# Nanobody variants against a ChrR-like cupin domain protein

The target was a ChrR-like cupin domain-containing protein from Verrucomicrobiota, and the binder was a nanobody (VHH).

Target sequence: MFPYVALSKDKKWMPGPYSGVELMVLHKNEQTGGVTVLRKFAAGTTVPAHVHPQANETAFILSGEWEESGVVYSQGTCFFAPKGEQHGPHIALTEVISLTAFDGPLTVV

Starting nanobody sequence: QLQLVESGGGLVQAGGSMRLSCAASRNIKYYGMGWHRQAPGKQRELVAKIINTLTIYADSVKGRFTISRDNTKNTVYLQMNSLKVEDTAVYYCAAREAGKKGDYWGQGTQVTVSS

Backbone model:
């Protein structure tokens, strides 16, 4: 039995860190500063190229069409961005919902 | 109309600490709250955001600055420790509401770090 359960249907979408994105915090690891979130991107949202110096990012597309470097990805795609590696820009071609886990605190440069 | 008022800025020596406060005119529980700063001749940059329990920091302040909020007081704080001369800037409180374009901004408070 899992020691922690969060039901996303019981949570509210919060404004995210970028225009066009909302998020739900599913879990925060207080020891590492890591976080697991759902993210919802409005259709047409562009995420500028960025880096997370202190966290690896794992993202899994739950629905919608996500463009990276001219390639469109959809449901079932897993992305991994190692800490310190620049990634993006990304484009949500439709509304996109993804599950994202960061294994350390989020910082921006 | 959400109004944001910063306080707590001033002059501090390098290595010192300072706490900024941002009082909001209404409940901020469901807002993404943050601090930005603008040094002379530079563009405004993100310092910290808090969205529910998620905190995001500029890499240059991680480990020295802490954002927090007290939803019962409609107030957001920025605790700044180990201050450096390069932290000198006008600090602005910002709020983002879900489903809205643009942010709400305070008028800013000056922080000056002397060597």

The site on the target comprised a loop from Lys12 to Pro17, strand residues including Leu23, Val25, Lys28 and Val35, and the C-terminal stretch from Pro105 to Val109. Numbering is sequential along each chain and follows no antibody scheme.

All structures and binding outcomes here were computed, with no affinity measurements behind them. Each candidate was made from and compared with the template, meaning the best design up to that point.

## 1. A98I

Binder Ala98, in CDR3, rested against target Pro15. A98I left the predicted hold on the target far looser than the template's. The candidate could not be placed reliably, so contacts did not explain the loss. This template may have been unable to accommodate the larger side chain.

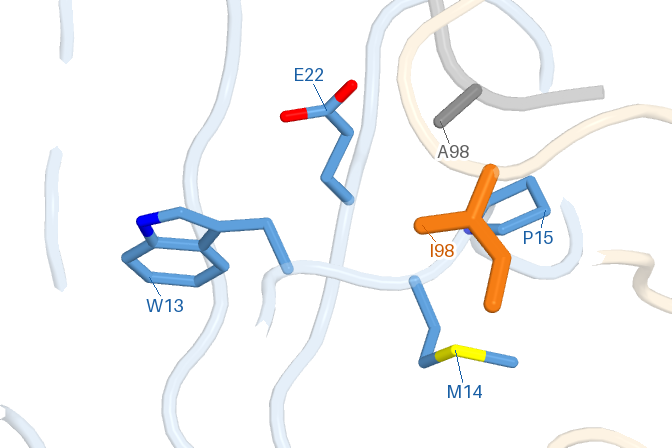
A98I is laid onto the template's pose, with the old side chain gray, the new one orange and target Trp13, Met14, Pro15 and Glu22 blue. These views use one predicted model apiece and draw its polar contacts as dashes; only those that persist from model to model count as bonds in the text.

## 2. T53Y

Binder Thr53, in CDR2, made a backbone hydrogen bond to target Lys28. It seemed that T53Y left predicted affinity much lower, and threonine stayed. No dependable binding geometry emerged. An aromatic ring was possibly too bulky where the backbone approached the target so closely.

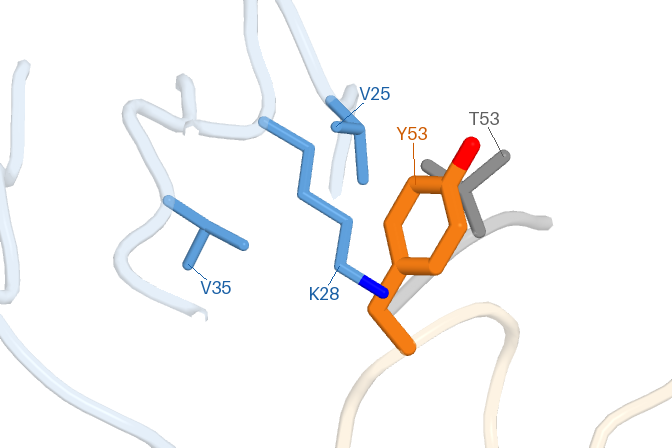
T53Y is shown with target Val25, Lys28 and Val35.

## 3. A58E

Binder Ala58, in CDR2, only grazed target Thr107 and Val108. A58E appeared to have essentially no effect on modeled binding and was not kept. Glu58 brushed Val108, while binder Leu54 gained contact with target Leu106. The position probably lay too far toward the edge of the interface for a charge to matter.

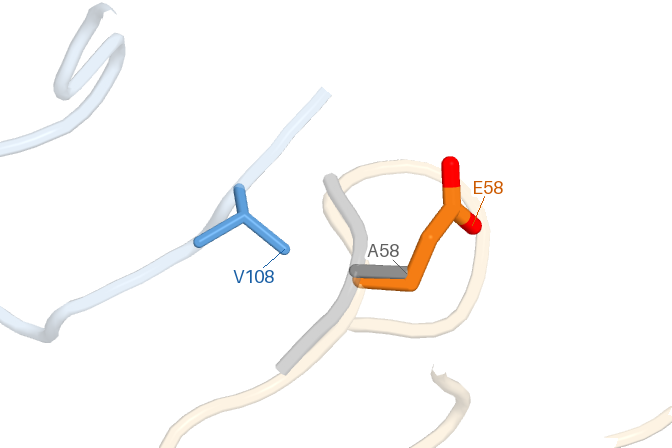
A58E is shown beside target Val108.

## 4. T55E

Binder Thr55, in CDR2, had only glancing contact with target Lys28 and Leu106. When modeled, T55E appeared to leave binding unaffected, and the template stood. Glu55 formed a salt bridge with Lys28, and binder Leu54 again met Leu106. The ion pair may have repaid little more than the cost of pulling water away from both charges.

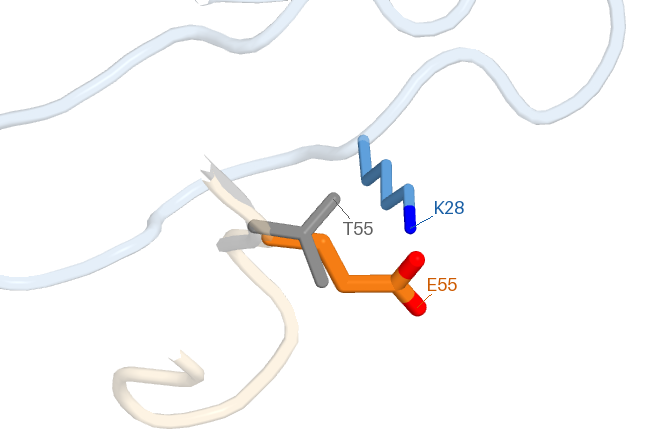
T55E is shown beside target Lys28.

## 5. A98L

Leucine replaced binder Ala98, whose methyl group lay against target Pro15. The computed binding call for A98L was a large loss. Its placement was too uncertain to assign contacts. As with isoleucine, extra bulk seemed to suit this template's CDR3 poorly.

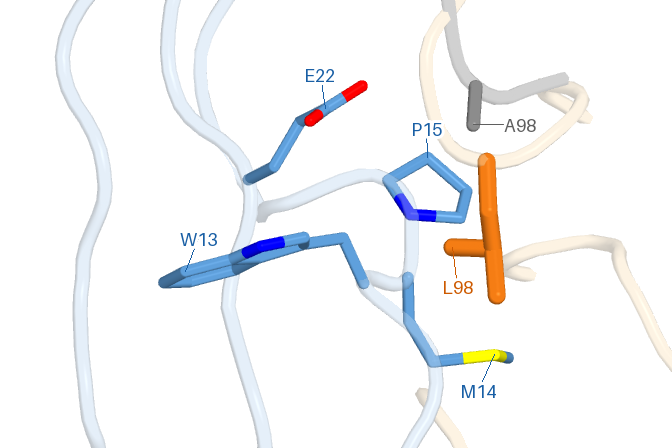
A98L is laid onto the template's pose near target Trp13, Met14, Pro15 and Glu22.

## 6. I51M

Binder Ile51, in CDR2, nestled among target Met14, Gly16, Pro17 and Leu23. I51M left the predicted grip far looser, so isoleucine was retained. No trustworthy complex was obtained. Both residues are hydrophobic, which suggested that this patch favored the compact, branched shape of isoleucine over a longer, flexible chain.

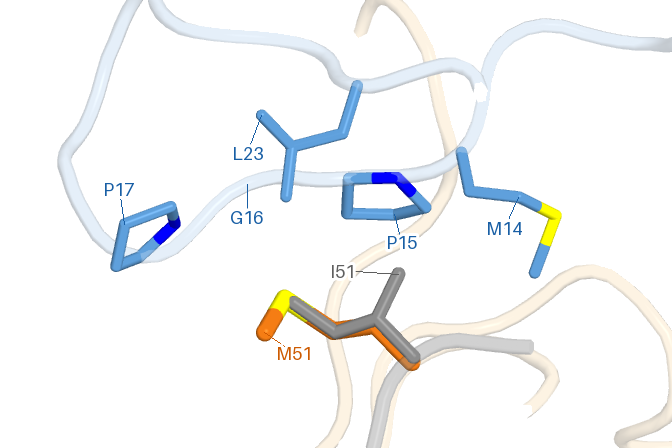
I51M is shown among target Met14, Pro15, Gly16, Pro17 and Leu23.

## 7. A98M

This mutation put methionine in place of binder Ala98, next to target Pro15. A98M seemed to leave computed affinity far lower, and the template was unchanged. The binding mode was unresolved. Even an unbranched chain fared badly, pointing to size more than branching as the difficulty in these surroundings.

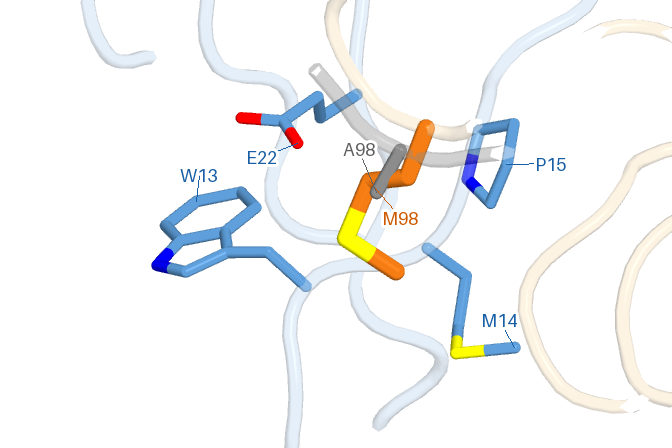
A98M is shown with target Trp13, Met14, Pro15 and Glu22.

## 8. R96Q

Binder Arg96, in CDR3, lay against target Pro15 and hydrogen-bonded to the backbone of target Tyr18. R96Q appeared to impair predicted binding and was dropped. The candidate's contacts could not be read with confidence. Glutamine can donate hydrogen bonds, but it may have been too small to cover Pro15 and also reach the loop's backbone.

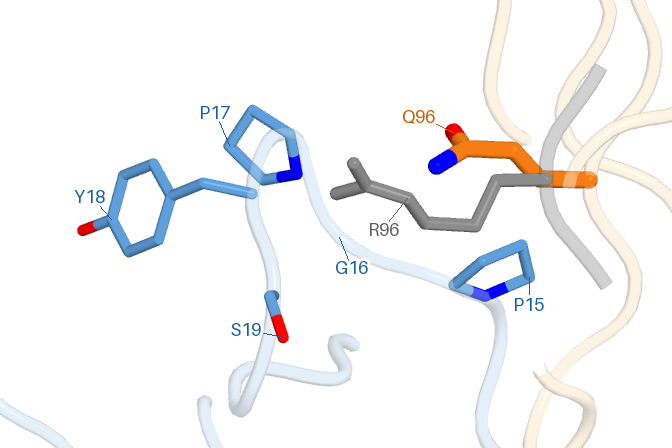
R96Q is shown alongside target Pro15 through Ser19.

## 9. Y30A

Binder Tyr30, in CDR1, leaned on target Lys12 and Met14. In the model, Y30A appeared to weaken binding, and tyrosine stayed. The nanobody found no reliable position. A likely cause was removal of the ring, which offered a broad surface to methionine and to the aliphatic part of lysine.

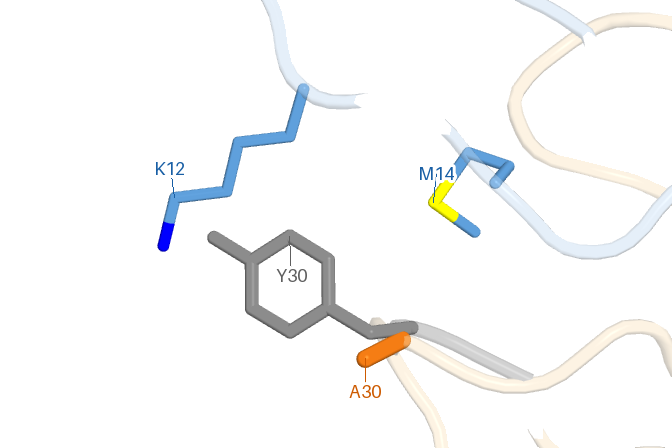
Y30A is shown with target Lys12 and Met14.

## 10. G32M

Binder Gly32, in CDR1, only just reached target Pro15. The predicted binding call for G32M was a loss, so it was not carried forward. With the complex poorly defined, the cause remained open. Methionine may have crowded the target loop or the binder's own neighboring residues.

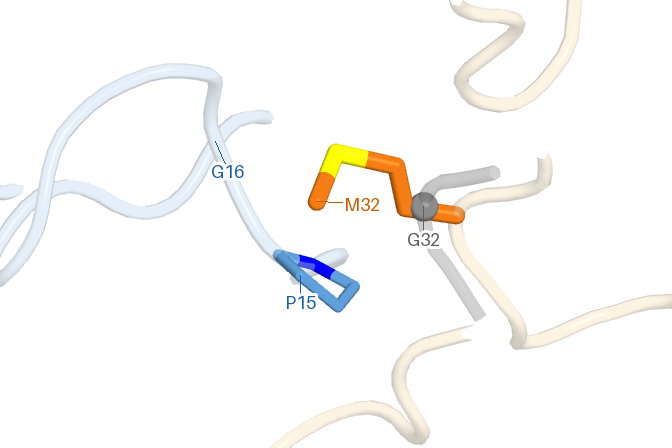
G32M is shown near target Pro15 and Gly16.

## 11. T53N

Asparagine replaced binder Thr53, which had a backbone hydrogen bond to target Lys28. T53N left the predicted hold about as it was, and the template kept threonine. Asn53 preserved that bond, although binder Lys49 lost its hydrogen bond to the backbone of target Pro17. Another small polar residue was apparently an adequate substitute here.

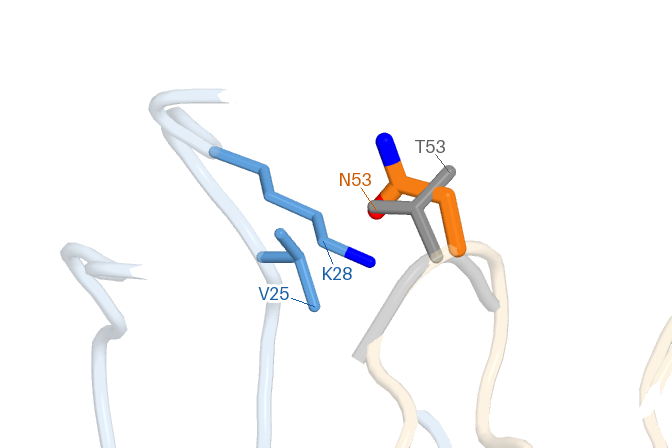
T53N is shown with target Val25 and Lys28.

## 12. R96E

This mutation reversed the charge of binder Arg96, which contacted target Pro15 and the Tyr18 backbone. It seemed that R96E left modeled affinity lower, and it was set aside. No convincing arrangement was predicted. Like glutamine, glutamate offers less surface to the proline, and its carboxylate cannot donate a hydrogen bond to a backbone carbonyl. Either shortcoming could have contributed.

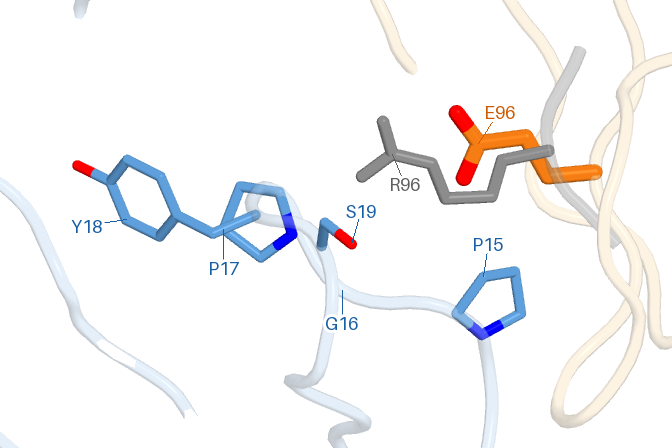
R96E is shown alongside target Pro15 through Ser19.

## 13. N52D

Binder Asn52, in CDR2, skimmed target Met14 and Val25. N52D appeared to improve predicted binding, and this candidate became the template.

Asp52 sat more closely against both residues. Elsewhere, binder Leu54 drew away from target Leu23, and binder Asp59 no longer pressed against target Thr107. Aspartate is about the size of asparagine and is no natural partner for hydrophobic side chains, so the contacts explained the gain only in part. A small shift in how CDR2 sat was one possibility.

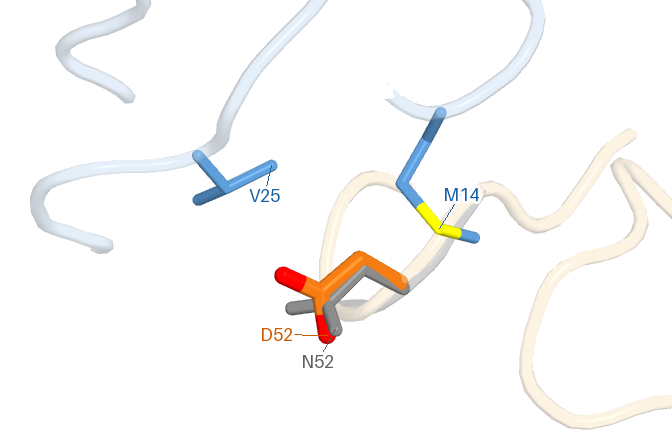
N52D is shown with target Met14 and Val25.

## 14. R96W

In the template carrying N52D, binder Arg96 rested on target Pro15 without the earlier bond to Tyr18. When modeled, R96W appeared to enhance binding, and it joined N52D in the template.

Trp96 kept the Pro15 contact and hydrogen-bonded to the backbone of target Gly16, while binder Ala98 gained contact with target Glu22. An indole offers a flat face suited to a proline ring, along with an NH donor. Taken with the glutamine and glutamate results, this suggested that the position favored a large hydrogen-bond donor and did not need a positive charge.

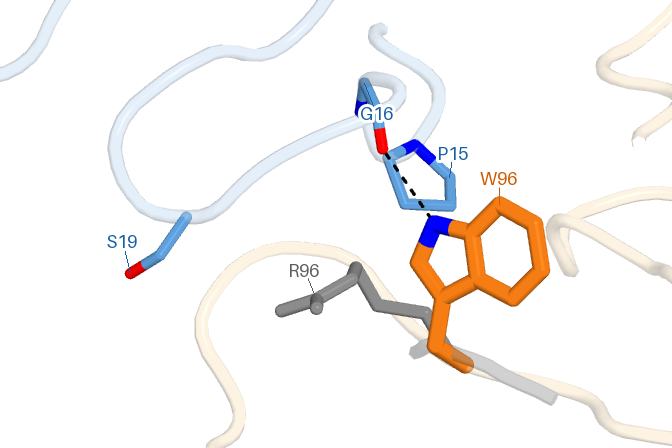
R96W is shown with target Pro15, Gly16 and Ser19.

## 15. A98I

In the N52D/R96W template, binder Ala98 touched target Pro15 and Glu22. The computed binding call for A98I was a gain, and the mutation was carried forward.

Ile98 retained both contacts and extended to target Trp13 and Met14, plausibly burying more of the loop. The same mutation had been a large predicted loss in candidate 1, so its effect depended on the rest of the binder. Trp96 may have repositioned CDR3 to make room, but A98I was never tested with just one of N52D and R96W, so neither could be singled out.

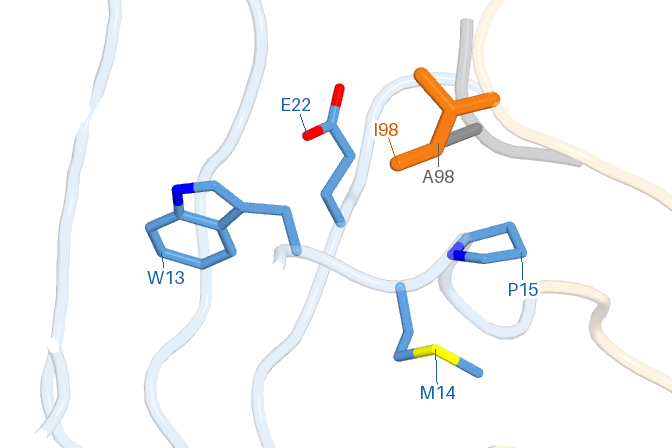
A98I is shown with target Trp13, Met14, Pro15 and Glu22.

## 16. T53V

In the N52D/R96W/A98I template, binder Thr53 lay against target Lys28 and made a backbone hydrogen bond to it. T53V left the predicted hold far looser and was not kept.

Val53 contacted target Val25 and Val35 instead of Lys28, and binder Tyr57 lost its backbone pairing with target Leu106. Valine has nearly the shape of threonine, with a methyl in place of the hydroxyl. It may have been drawn toward the hydrophobic patch, pulling CDR2 out of alignment.

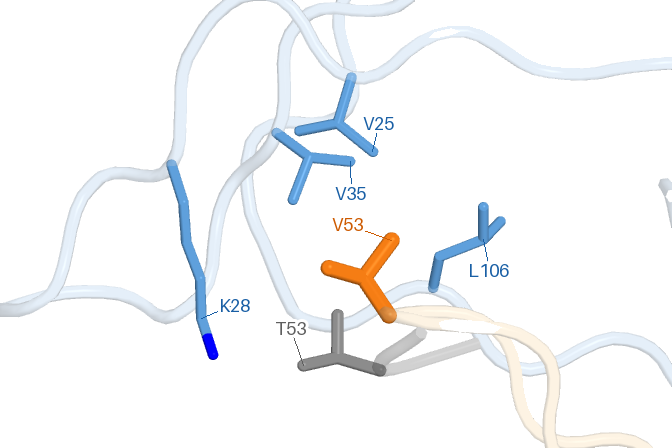
T53V is shown with the template laid onto the new pose, near target Val25, Lys28, Val35 and Leu106.

## The resulting design

The best design was candidate 15, carrying N52D/R96W/A98I. Its predicted binding was far better than that of the starting nanobody, although confidence in the modeled interface was only moderate.

Final sequence: QLQLVESGGGLVQAGGSMRLSCAASRNIKYYGMGWHRQAPGKQRELVAKIIDTLTIYADSVKGRFTISRDNTKNTVYLQMNSLKVEDTAVYYCAAWEIGKKGDYWGQGTQVTVSS

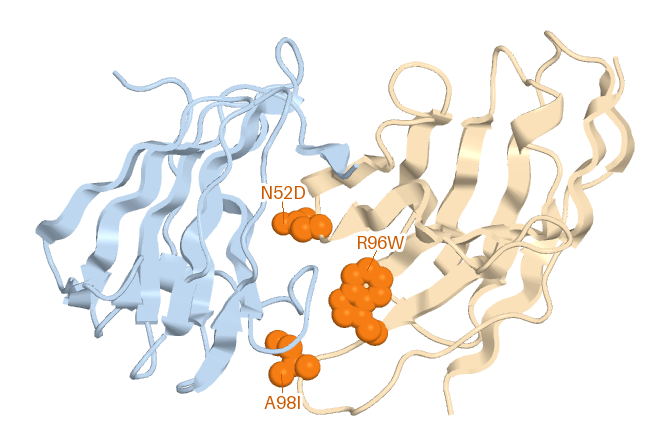
The whole complex is shown with the target pale blue, the binder pale orange and the N52D/R96W/A98I side chains as orange spheres.

## What the target wanted from a binder

The predictions favored broad coverage of the target's Lys12 to Pro17 loop. On the binder, that meant aromatic Tyr30 against Lys12 and Met14, branched Ile51 between the loop and Leu23, and a large hydrogen-bond donor at position 96, where tryptophan did best. Isoleucine at 98 helped with Asp52 and Trp96 present. Without that pair, isoleucine, leucine and methionine were all strongly disfavored.

In CDR2, the models preferred aspartate to asparagine at 52 and a small polar residue, threonine or asparagine, at 53. The target's C-terminal stretch was held by backbone hydrogen bonds from binder Tyr57 and Asp59 and by packing from binder Leu54, Ile56 and Lys62, while binder Lys49 engaged target Pro17. These positions were never varied, so their side-chain preferences remained untested.

The predictions argued against tyrosine or valine at binder position 53, methionine at 32 or 51, alanine at 30, and glutamine or glutamate at 96. Glutamate at the peripheral positions 55 and 58 was tolerated but brought no predicted gain, even where it formed a salt bridge.